The target is a Uma2 family endonuclease from an unclassified Microcoleus.

Target sequence: MPYSANLKFRCVRPDSTVDFDRDVKVPNYARSGIQEVWLWDLEENCLEVYRQPTINGYTSIQKFERGQQISPLAFPDFVVSIDLILG

Starting nanobody, numbered sequentially: QVQLQESGGGLVQPGGSLRLSCSASGSDFILPIMGWYRQALGKQRELVANIGINGVTEYIDSVKGRFTISRDNAKNMVYLQMNSLKPEDTAVYFCNALALSRSAGDLGGPYWGQGTQVTVSS

Folding the sequences together gives this model.
Amino acid sequence: MPYSANLKFRCVRPDSTVDFDRDVKVPNYARSGIQEVWLWDLEENCLEVYRQPTINGYTSIQKFERGQQISPLAFPDFVVSIDLILG
Amino acid sequence: QVQLQESGGGLVQPGGSLRLSCSASGSDFILPIMGWYRQALGKQRELVANIGINGVTEYIDSVKGRFTISRDNAKNMVYLQMNSLKPEDTAVYFCNALALSRSAGDLGGPYWGQGTQVTVSS
């Protein structure tokens, strides 16, 4: 069965003393073979996009900001402006 | 988990108007992004308009000023008001959405509807 695209979206709170999403959830997604993760960093107001999962984590990490666009890997014709995500 | 259903397509004369609706059904989700795409015969599917949960919109240039995307968050509906229709707007229109699970916080999708035909012909 071919892997379907799973897109995980998480928020990192500015006042967190533990970055649970970056240190726990994102590595676990990579170990599970989740192809793409979008992480909204509320402090920097940017979107981190994780791709290329391995047992040791994701090997592609890109930051996106307002004025940029992104498409999920599985649906390249589904184009989303970062402004729509960040609001 | 999320199912999208479009309605409101049909045949209309140039200069006419149509209003497309899309309902999202399922449980335990919110829809941060909803949108409309279209696919004309023999062409690739293209973005028409997107709308975020806070009402931020975007449109392709060819529809600006003629089409208006809107949403009703309480009803999980998205609409596309299409005015001043032209023959080149003829296409199958697809609703789409990303969905965020309230309980897990995971984002799923994109989900797509089945499409509704819009035909602009004299």

All structures and outcomes here are computed predictions rather than measurements, and real binding may differ.

## Step 1: L98E

Q: The starting binder has no reliable placement on the target, so L98 in CDR3 has no known partners. What does L98E do?

A: Predicted affinity decreases, and the starting design remains the parent sequence. The variant cannot be placed reliably either, so contacts offer no explanation.

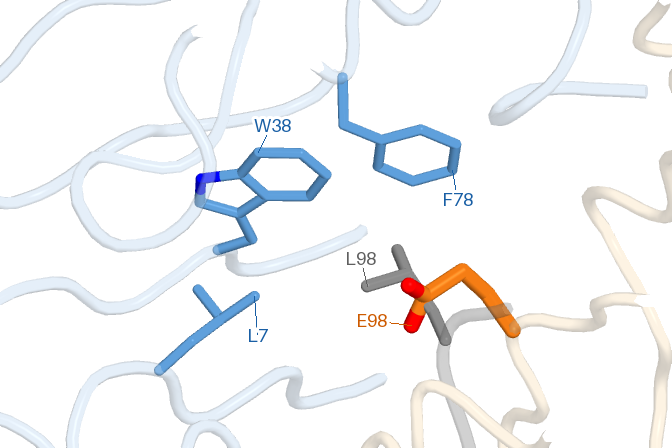
L98E near target L7, W38 and F78, with the old side chain gray, the new one orange and target residues blue. Dashes in these pictures mark polar contacts in a single prediction; the text counts only contacts that most of the models share.

## Step 2: S103D

Q: S103, also in CDR3, likewise has no defined contacts. How does S103D fare?

A: Predicted affinity increases, making this the parent sequence. The binder now settles into position, with the D103 backbone hydrogen-bonding to target R10. A negative charge may suit this basic patch.

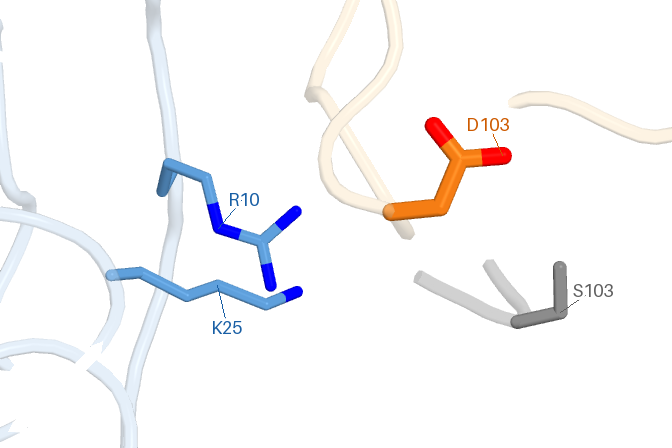
S103D near target R10 and K25, with the old binder laid onto the new pose.

## Step 3: N96Q+L107F+G109S

Q: In CDR3, N96 grazes target F78, L107 grazes target L7, K8 and F9, and G109 grazes target S4 and L7. What follows from N96Q+L107F+G109S?

A: The trio decreases predicted affinity and is dropped. Q96 rests against target F78 and F107 against target K8 and I34, but S109 has no lasting partner. Binder P32 and L100 lose target F9 and C11, respectively, so the added bulk may shift the loops.

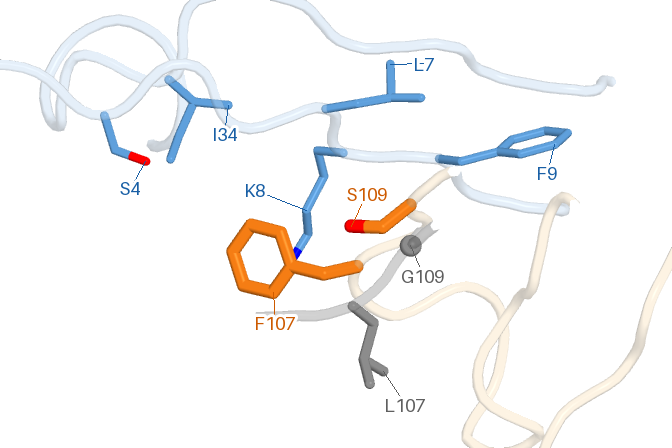
L107F+G109S with target S4, L7, K8, F9 and I34.

## Step 4: P32L+L98H+D103N

Q: P32 in CDR1 lies against target F9, L98 meets target W38 and F78, and the D103 backbone bonds to target R10. What about P32L+L98H+D103N?

A: Predicted affinity decreases sharply, so the parent sequence stands. The binder loses its defined placement, perhaps through disturbed packing against the aromatic rings, the missing charge, or both.

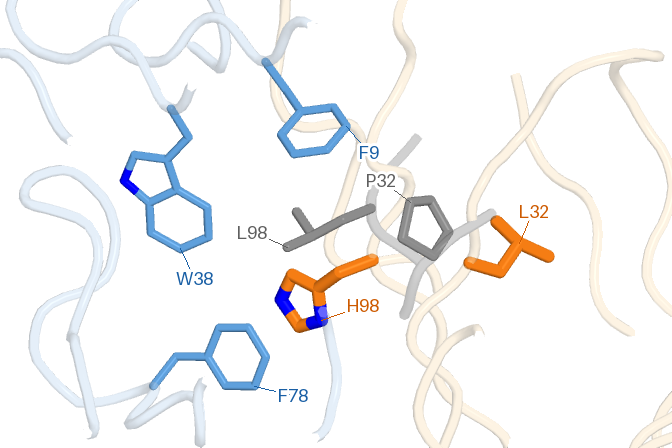
P32L+L98H with target F9, W38 and F78.

## Step 5: A104K+D106K+L107W

Q: In CDR3, A104 lightly contacts target R10 and K25, D106 brushes target K8, and L107 skims target L7, K8 and F9. What does A104K+D106K+L107W do?

A: A large decrease in predicted affinity rules it out. No dependable pose remains. The target's basic patch plausibly repels the new lysines, though the bulky tryptophan could also contribute.

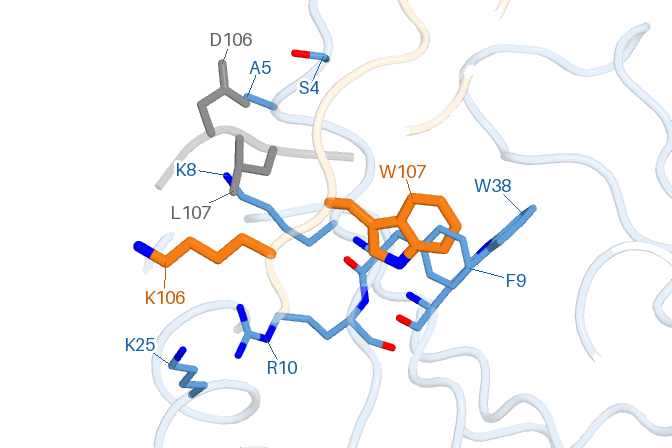
D106K+L107W laid onto the earlier pose, with target S4, A5, K8, F9, R10, K25 and W38.

## Step 6: I33V

Q: I33 in CDR1 sits against target V80, L84 and I85. What happens when I33V removes one carbon?

A: Predicted affinity increases, and V33 is carried forward. It keeps all three hydrophobic partners, while binder V56 loses its packing against target D83 and G87. Valine may fit more comfortably, though the contacts do not clearly explain the gain.

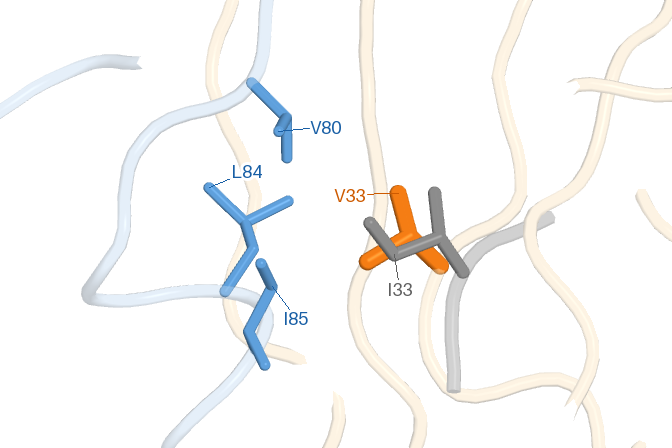
I33V with target V80, L84 and I85.

## Step 7: V56R

Q: V56 in CDR2 now just reaches target L84. How does V56R compare?

A: Predicted affinity is about unchanged, and the parent sequence stays. R56 lies along target D83 and L84, and binder L98 gains target I85. These gains may be offset because R56 nears the positive target R66 and binder E58 loses its hydrogen bond to the target S81 backbone.

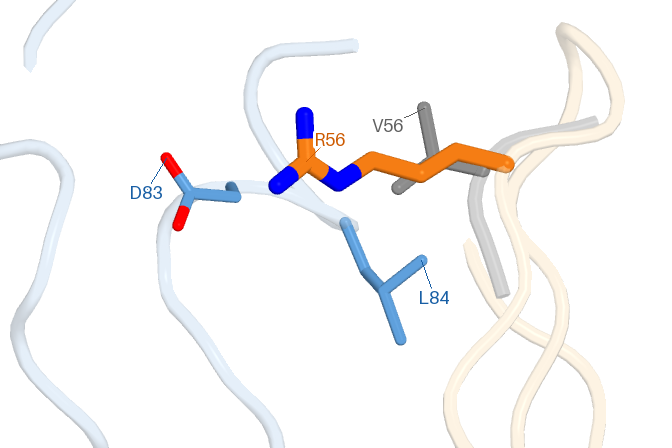
V56R with target D83 and L84.

## Step 8: D103S+L107F

Q: D103 now only brushes target R10, while L107 shares a backbone hydrogen bond with target F9. What comes of D103S+L107F?

A: The pair decreases predicted affinity and is discarded. S103 has no stable contact, and F107 merely grazes target L7 and K8. The binder's A104 backbone gains a bond to target R10, but its D106 loses target K25 and Y29, suggesting a less well seated loop.

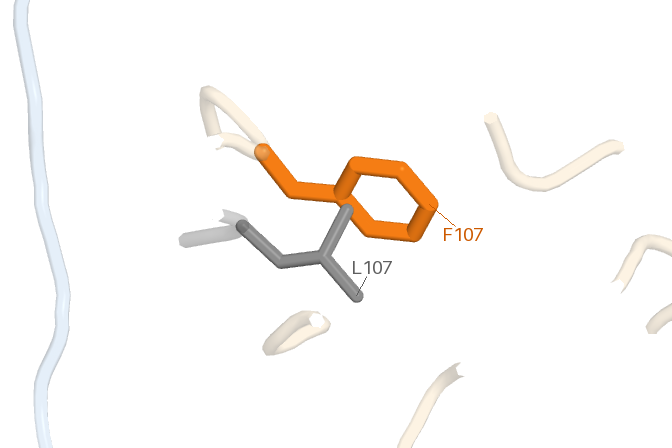
L107F, with no target residue close enough to draw.

## Step 9: I53R+V56R+P110V

Q: I53 in CDR2 has no steady partner, V56 grazes target L84, and P110 in CDR3 rests on target F75 and F78. What does I53R+V56R+P110V do?

A: Predicted affinity increases greatly, and all three edits enter the parent sequence. V110 keeps both rings and adds target L7. R56 forms a salt bridge with target D83, though still near target R66, and R53 stays unengaged. Among other shifts, binder R45 gains target D77. Broader packing and charge pairing may both help, but V56R alone was neutral and neither other edit is isolated.

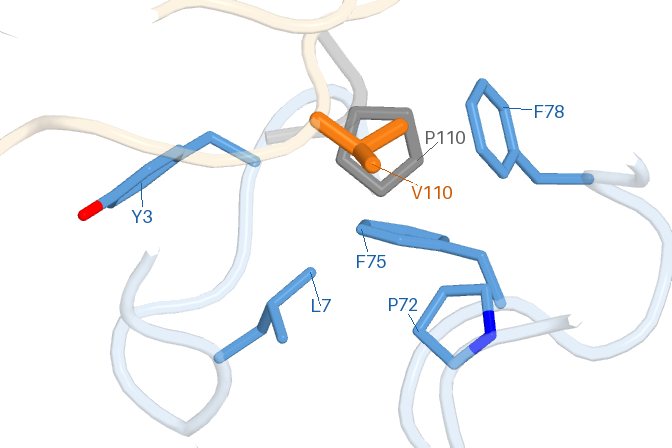
P110V with target Y3, L7, P72, F75 and F78.

## Step 10: G109S

Q: G109 lightly touches target L7 and F9. What is the effect of G109S alone?

A: Predicted affinity decreases, so glycine stays. S109 skims target S4, L7 and F75, while binder P32 and L100 lose target W40 and binder G105 loses its bond to target R10. The loop may depend on glycine's flexibility here.

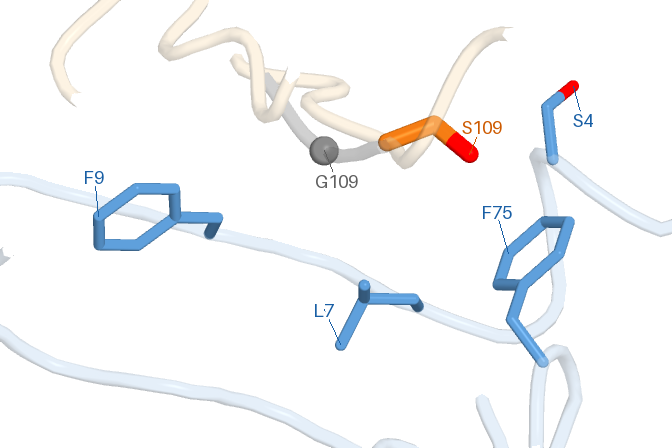
G109S with target S4, L7, F9 and F75.

## Step 11: D106N

Q: D106 now forms salt bridges with target R10 and K25, and packs and hydrogen-bonds with target K8 and Y29. How does D106N fare?

A: Predicted affinity decreases steeply, and the edit is rejected. N106 retains only a faint contact with target K8. Since asparagine is similar in size but neutral, the charge probably anchors this loop.

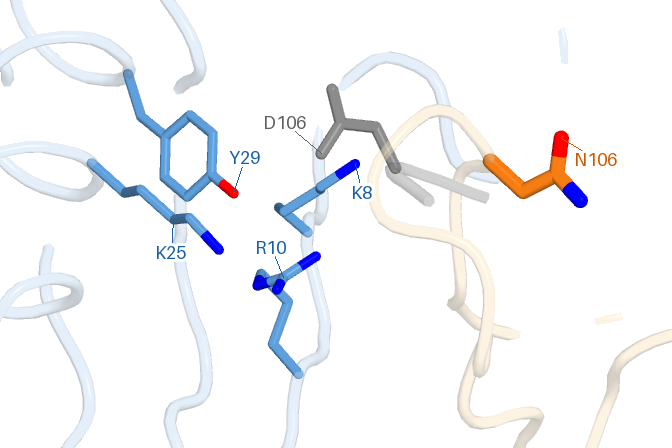
D106N with target K8, R10, K25 and Y29.

## Step 12: N96F

Q: N96 lies against target F78. What happens when N96F introduces a ring?

A: The result is a large decrease in predicted affinity, so N96 remains. F96 still meets target F78, but binder P32 loses target W40 and binder R45 loses its salt bridge with target D77. The ring may wedge the surfaces apart.

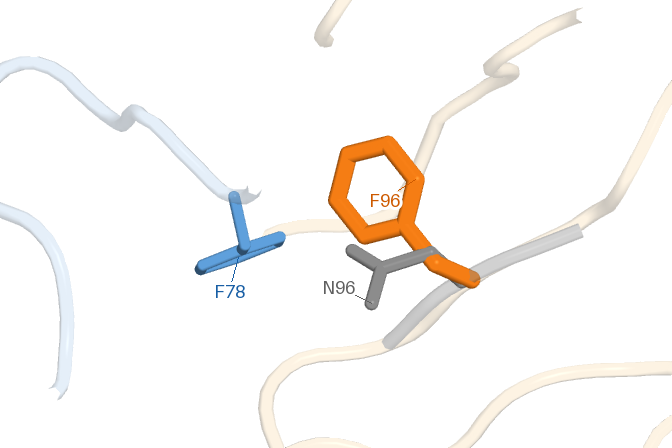
N96F with target F78.

## Step 13: E58Y

Q: E58 in CDR2 hydrogen-bonds to target S81 and leans on target L84. What does E58Y do?

A: It greatly decreases predicted affinity and is not kept. Y58 finds no lasting partner, and binder R45 and W112 lose packing against target D77 and P2, although the D103 backbone regains target R10. Tyrosine apparently cannot reproduce glutamate's polar fit.

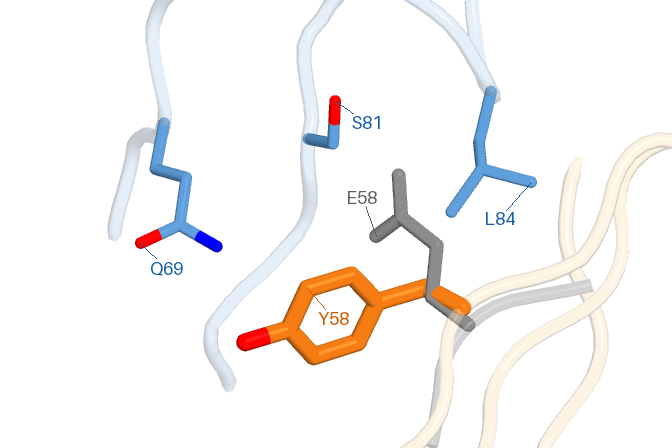
E58Y with target Q69, S81 and L84.

## Step 14: R56H+E58F

Q: R56 pairs with target D83, E58 bonds to target S81, and both touch target L84. What about R56H+E58F?

A: Predicted affinity decreases sharply, leaving the parent sequence unchanged. H56 only grazes target L84, F58 only grazes target Q69, and framework contacts with target D77 and P2 disappear. Losing both polar links is a likely cause, though their shares cannot be separated.

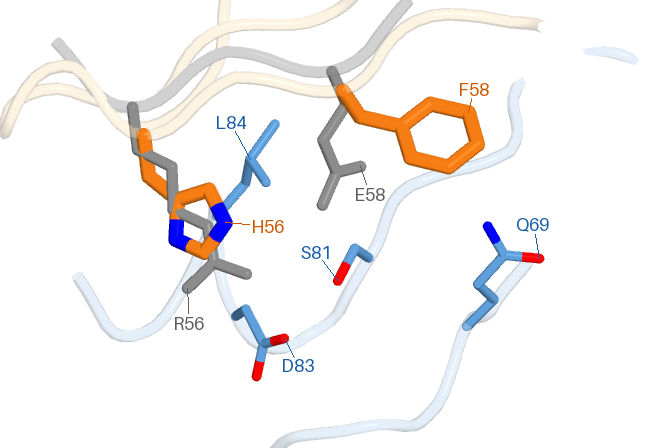
R56H+E58F with target Q69, S81, D83 and L84.

## Step 15: L100Y+A104G

Q: In CDR3, L100 contacts target F9, R10, C11 and W40, and the A104 backbone bonds to target R10 and K25. How does L100Y+A104G compare?

A: Predicted affinity increases, and both edits are kept. Y100 nestles against target F9, C11 and W40, G104 keeps the bond to target R10, and binder P32 regains target F9, while binder N50 loses target L84. Aromatic packing, a more flexible turn, or both may be responsible.

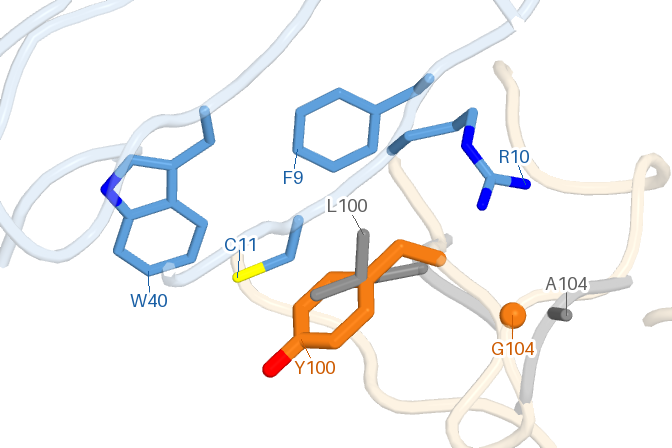
L100Y+A104G with target F9, R10, C11 and W40.

## Step 16: Y111Q

Q: Y111, at the end of CDR3, rests against target Y3. What follows from Y111Q?

A: Predicted affinity decreases greatly, so tyrosine stays. Q111 just brushes target S4. Binder G108 and W112 lose backbone bonds with target F9 and P2, and binder V110 loses target L7. The ring probably helps align the target's N-terminal stretch.

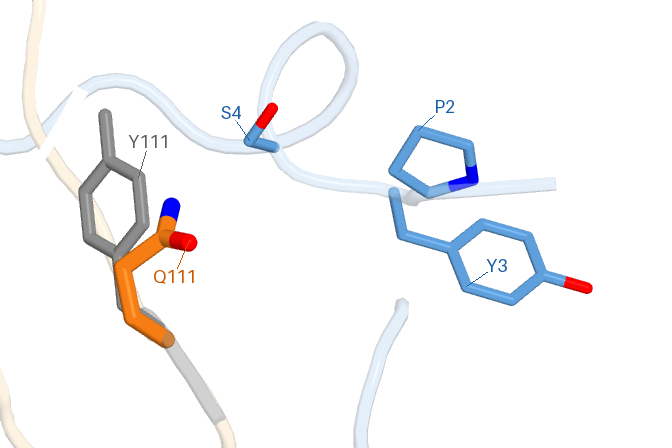
Y111Q with target P2, Y3 and S4.

## Step 17: Y100F+G108S

Q: Y100 touches target F9, C11 and W40, while G108 pairs with the target F9 backbone. What does Y100F+G108S do?

A: A large decrease in predicted affinity leaves the parent sequence in place. F100 meets target F9 and W38, and S108 touches target F9 without the backbone bond. Binder P32 and R45 also lose packing. Either the missing hydroxyl or the added serine side chain could displace the loop.

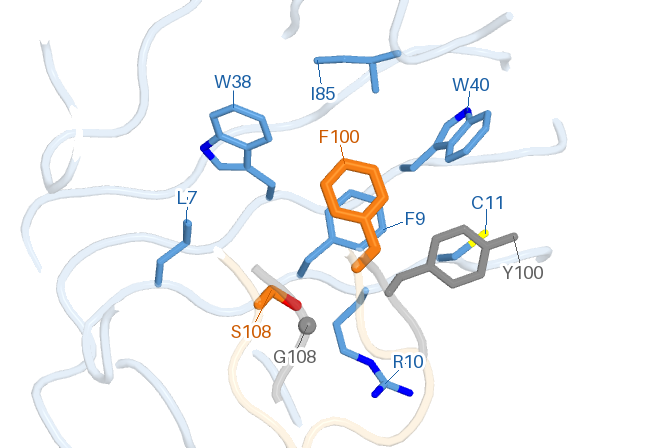
Y100F+G108S with target L7, F9, R10, C11, W38, W40 and I85.

## The final design

The best design comes from step 15 and carries I33V+I53R+V56R+L100Y+S103D+A104G+P110V. Its interface is confidently modelled, and its predicted affinity is far above the start's.

Final sequence: QVQLQESGGGLVQPGGSLRLSCSASGSDFILPVMGWYRQALGKQRELVANIGRNGRTEYIDSVKGRFTISRDNAKNMVYLQMNSLKPEDTAVYFCNALAYSRDGGDLGGVYWGQGTQVTVSS

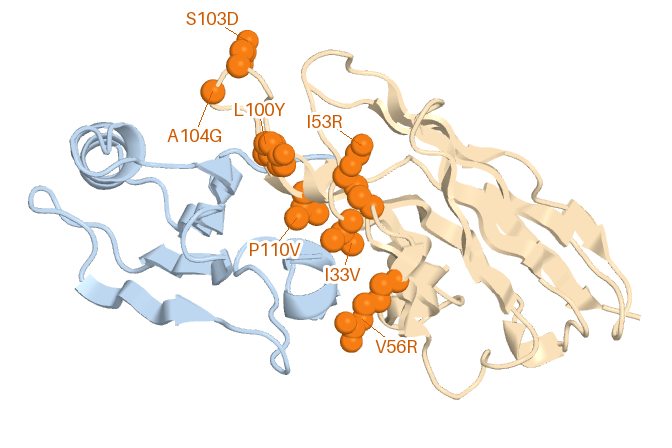
The final complex, with the target pale blue, the binder pale orange and side chains that differ from the start as orange spheres.

## What this target wants from a binder

The predictions favor a hydrophobic center. Binder P32, L98 and Y100 cover the target's F9, W38 and W40 cluster, and a compact V33 meets target V80, L84 and I85. Binder V110 and W112 lie against target F75 and F78, and an aromatic Y111 holds target Y3.

Around this center, they favor matched polar groups, notably a negative D106 facing target R10 and K25. Binder R45 and R56 pair with target D77 and D83, while binder E58 bonds to target S81. Binder glycines 104, 105 and 108 supply backbone bonds to target R10 and F9.

The predictions disfavor removing the binder's charge at 106, placing rings at 96 or 58, losing the ring at 111, and replacing G109 with serine. Large aromatics at 107 and serine at 108 also look unfavorable, though they appear only alongside other edits.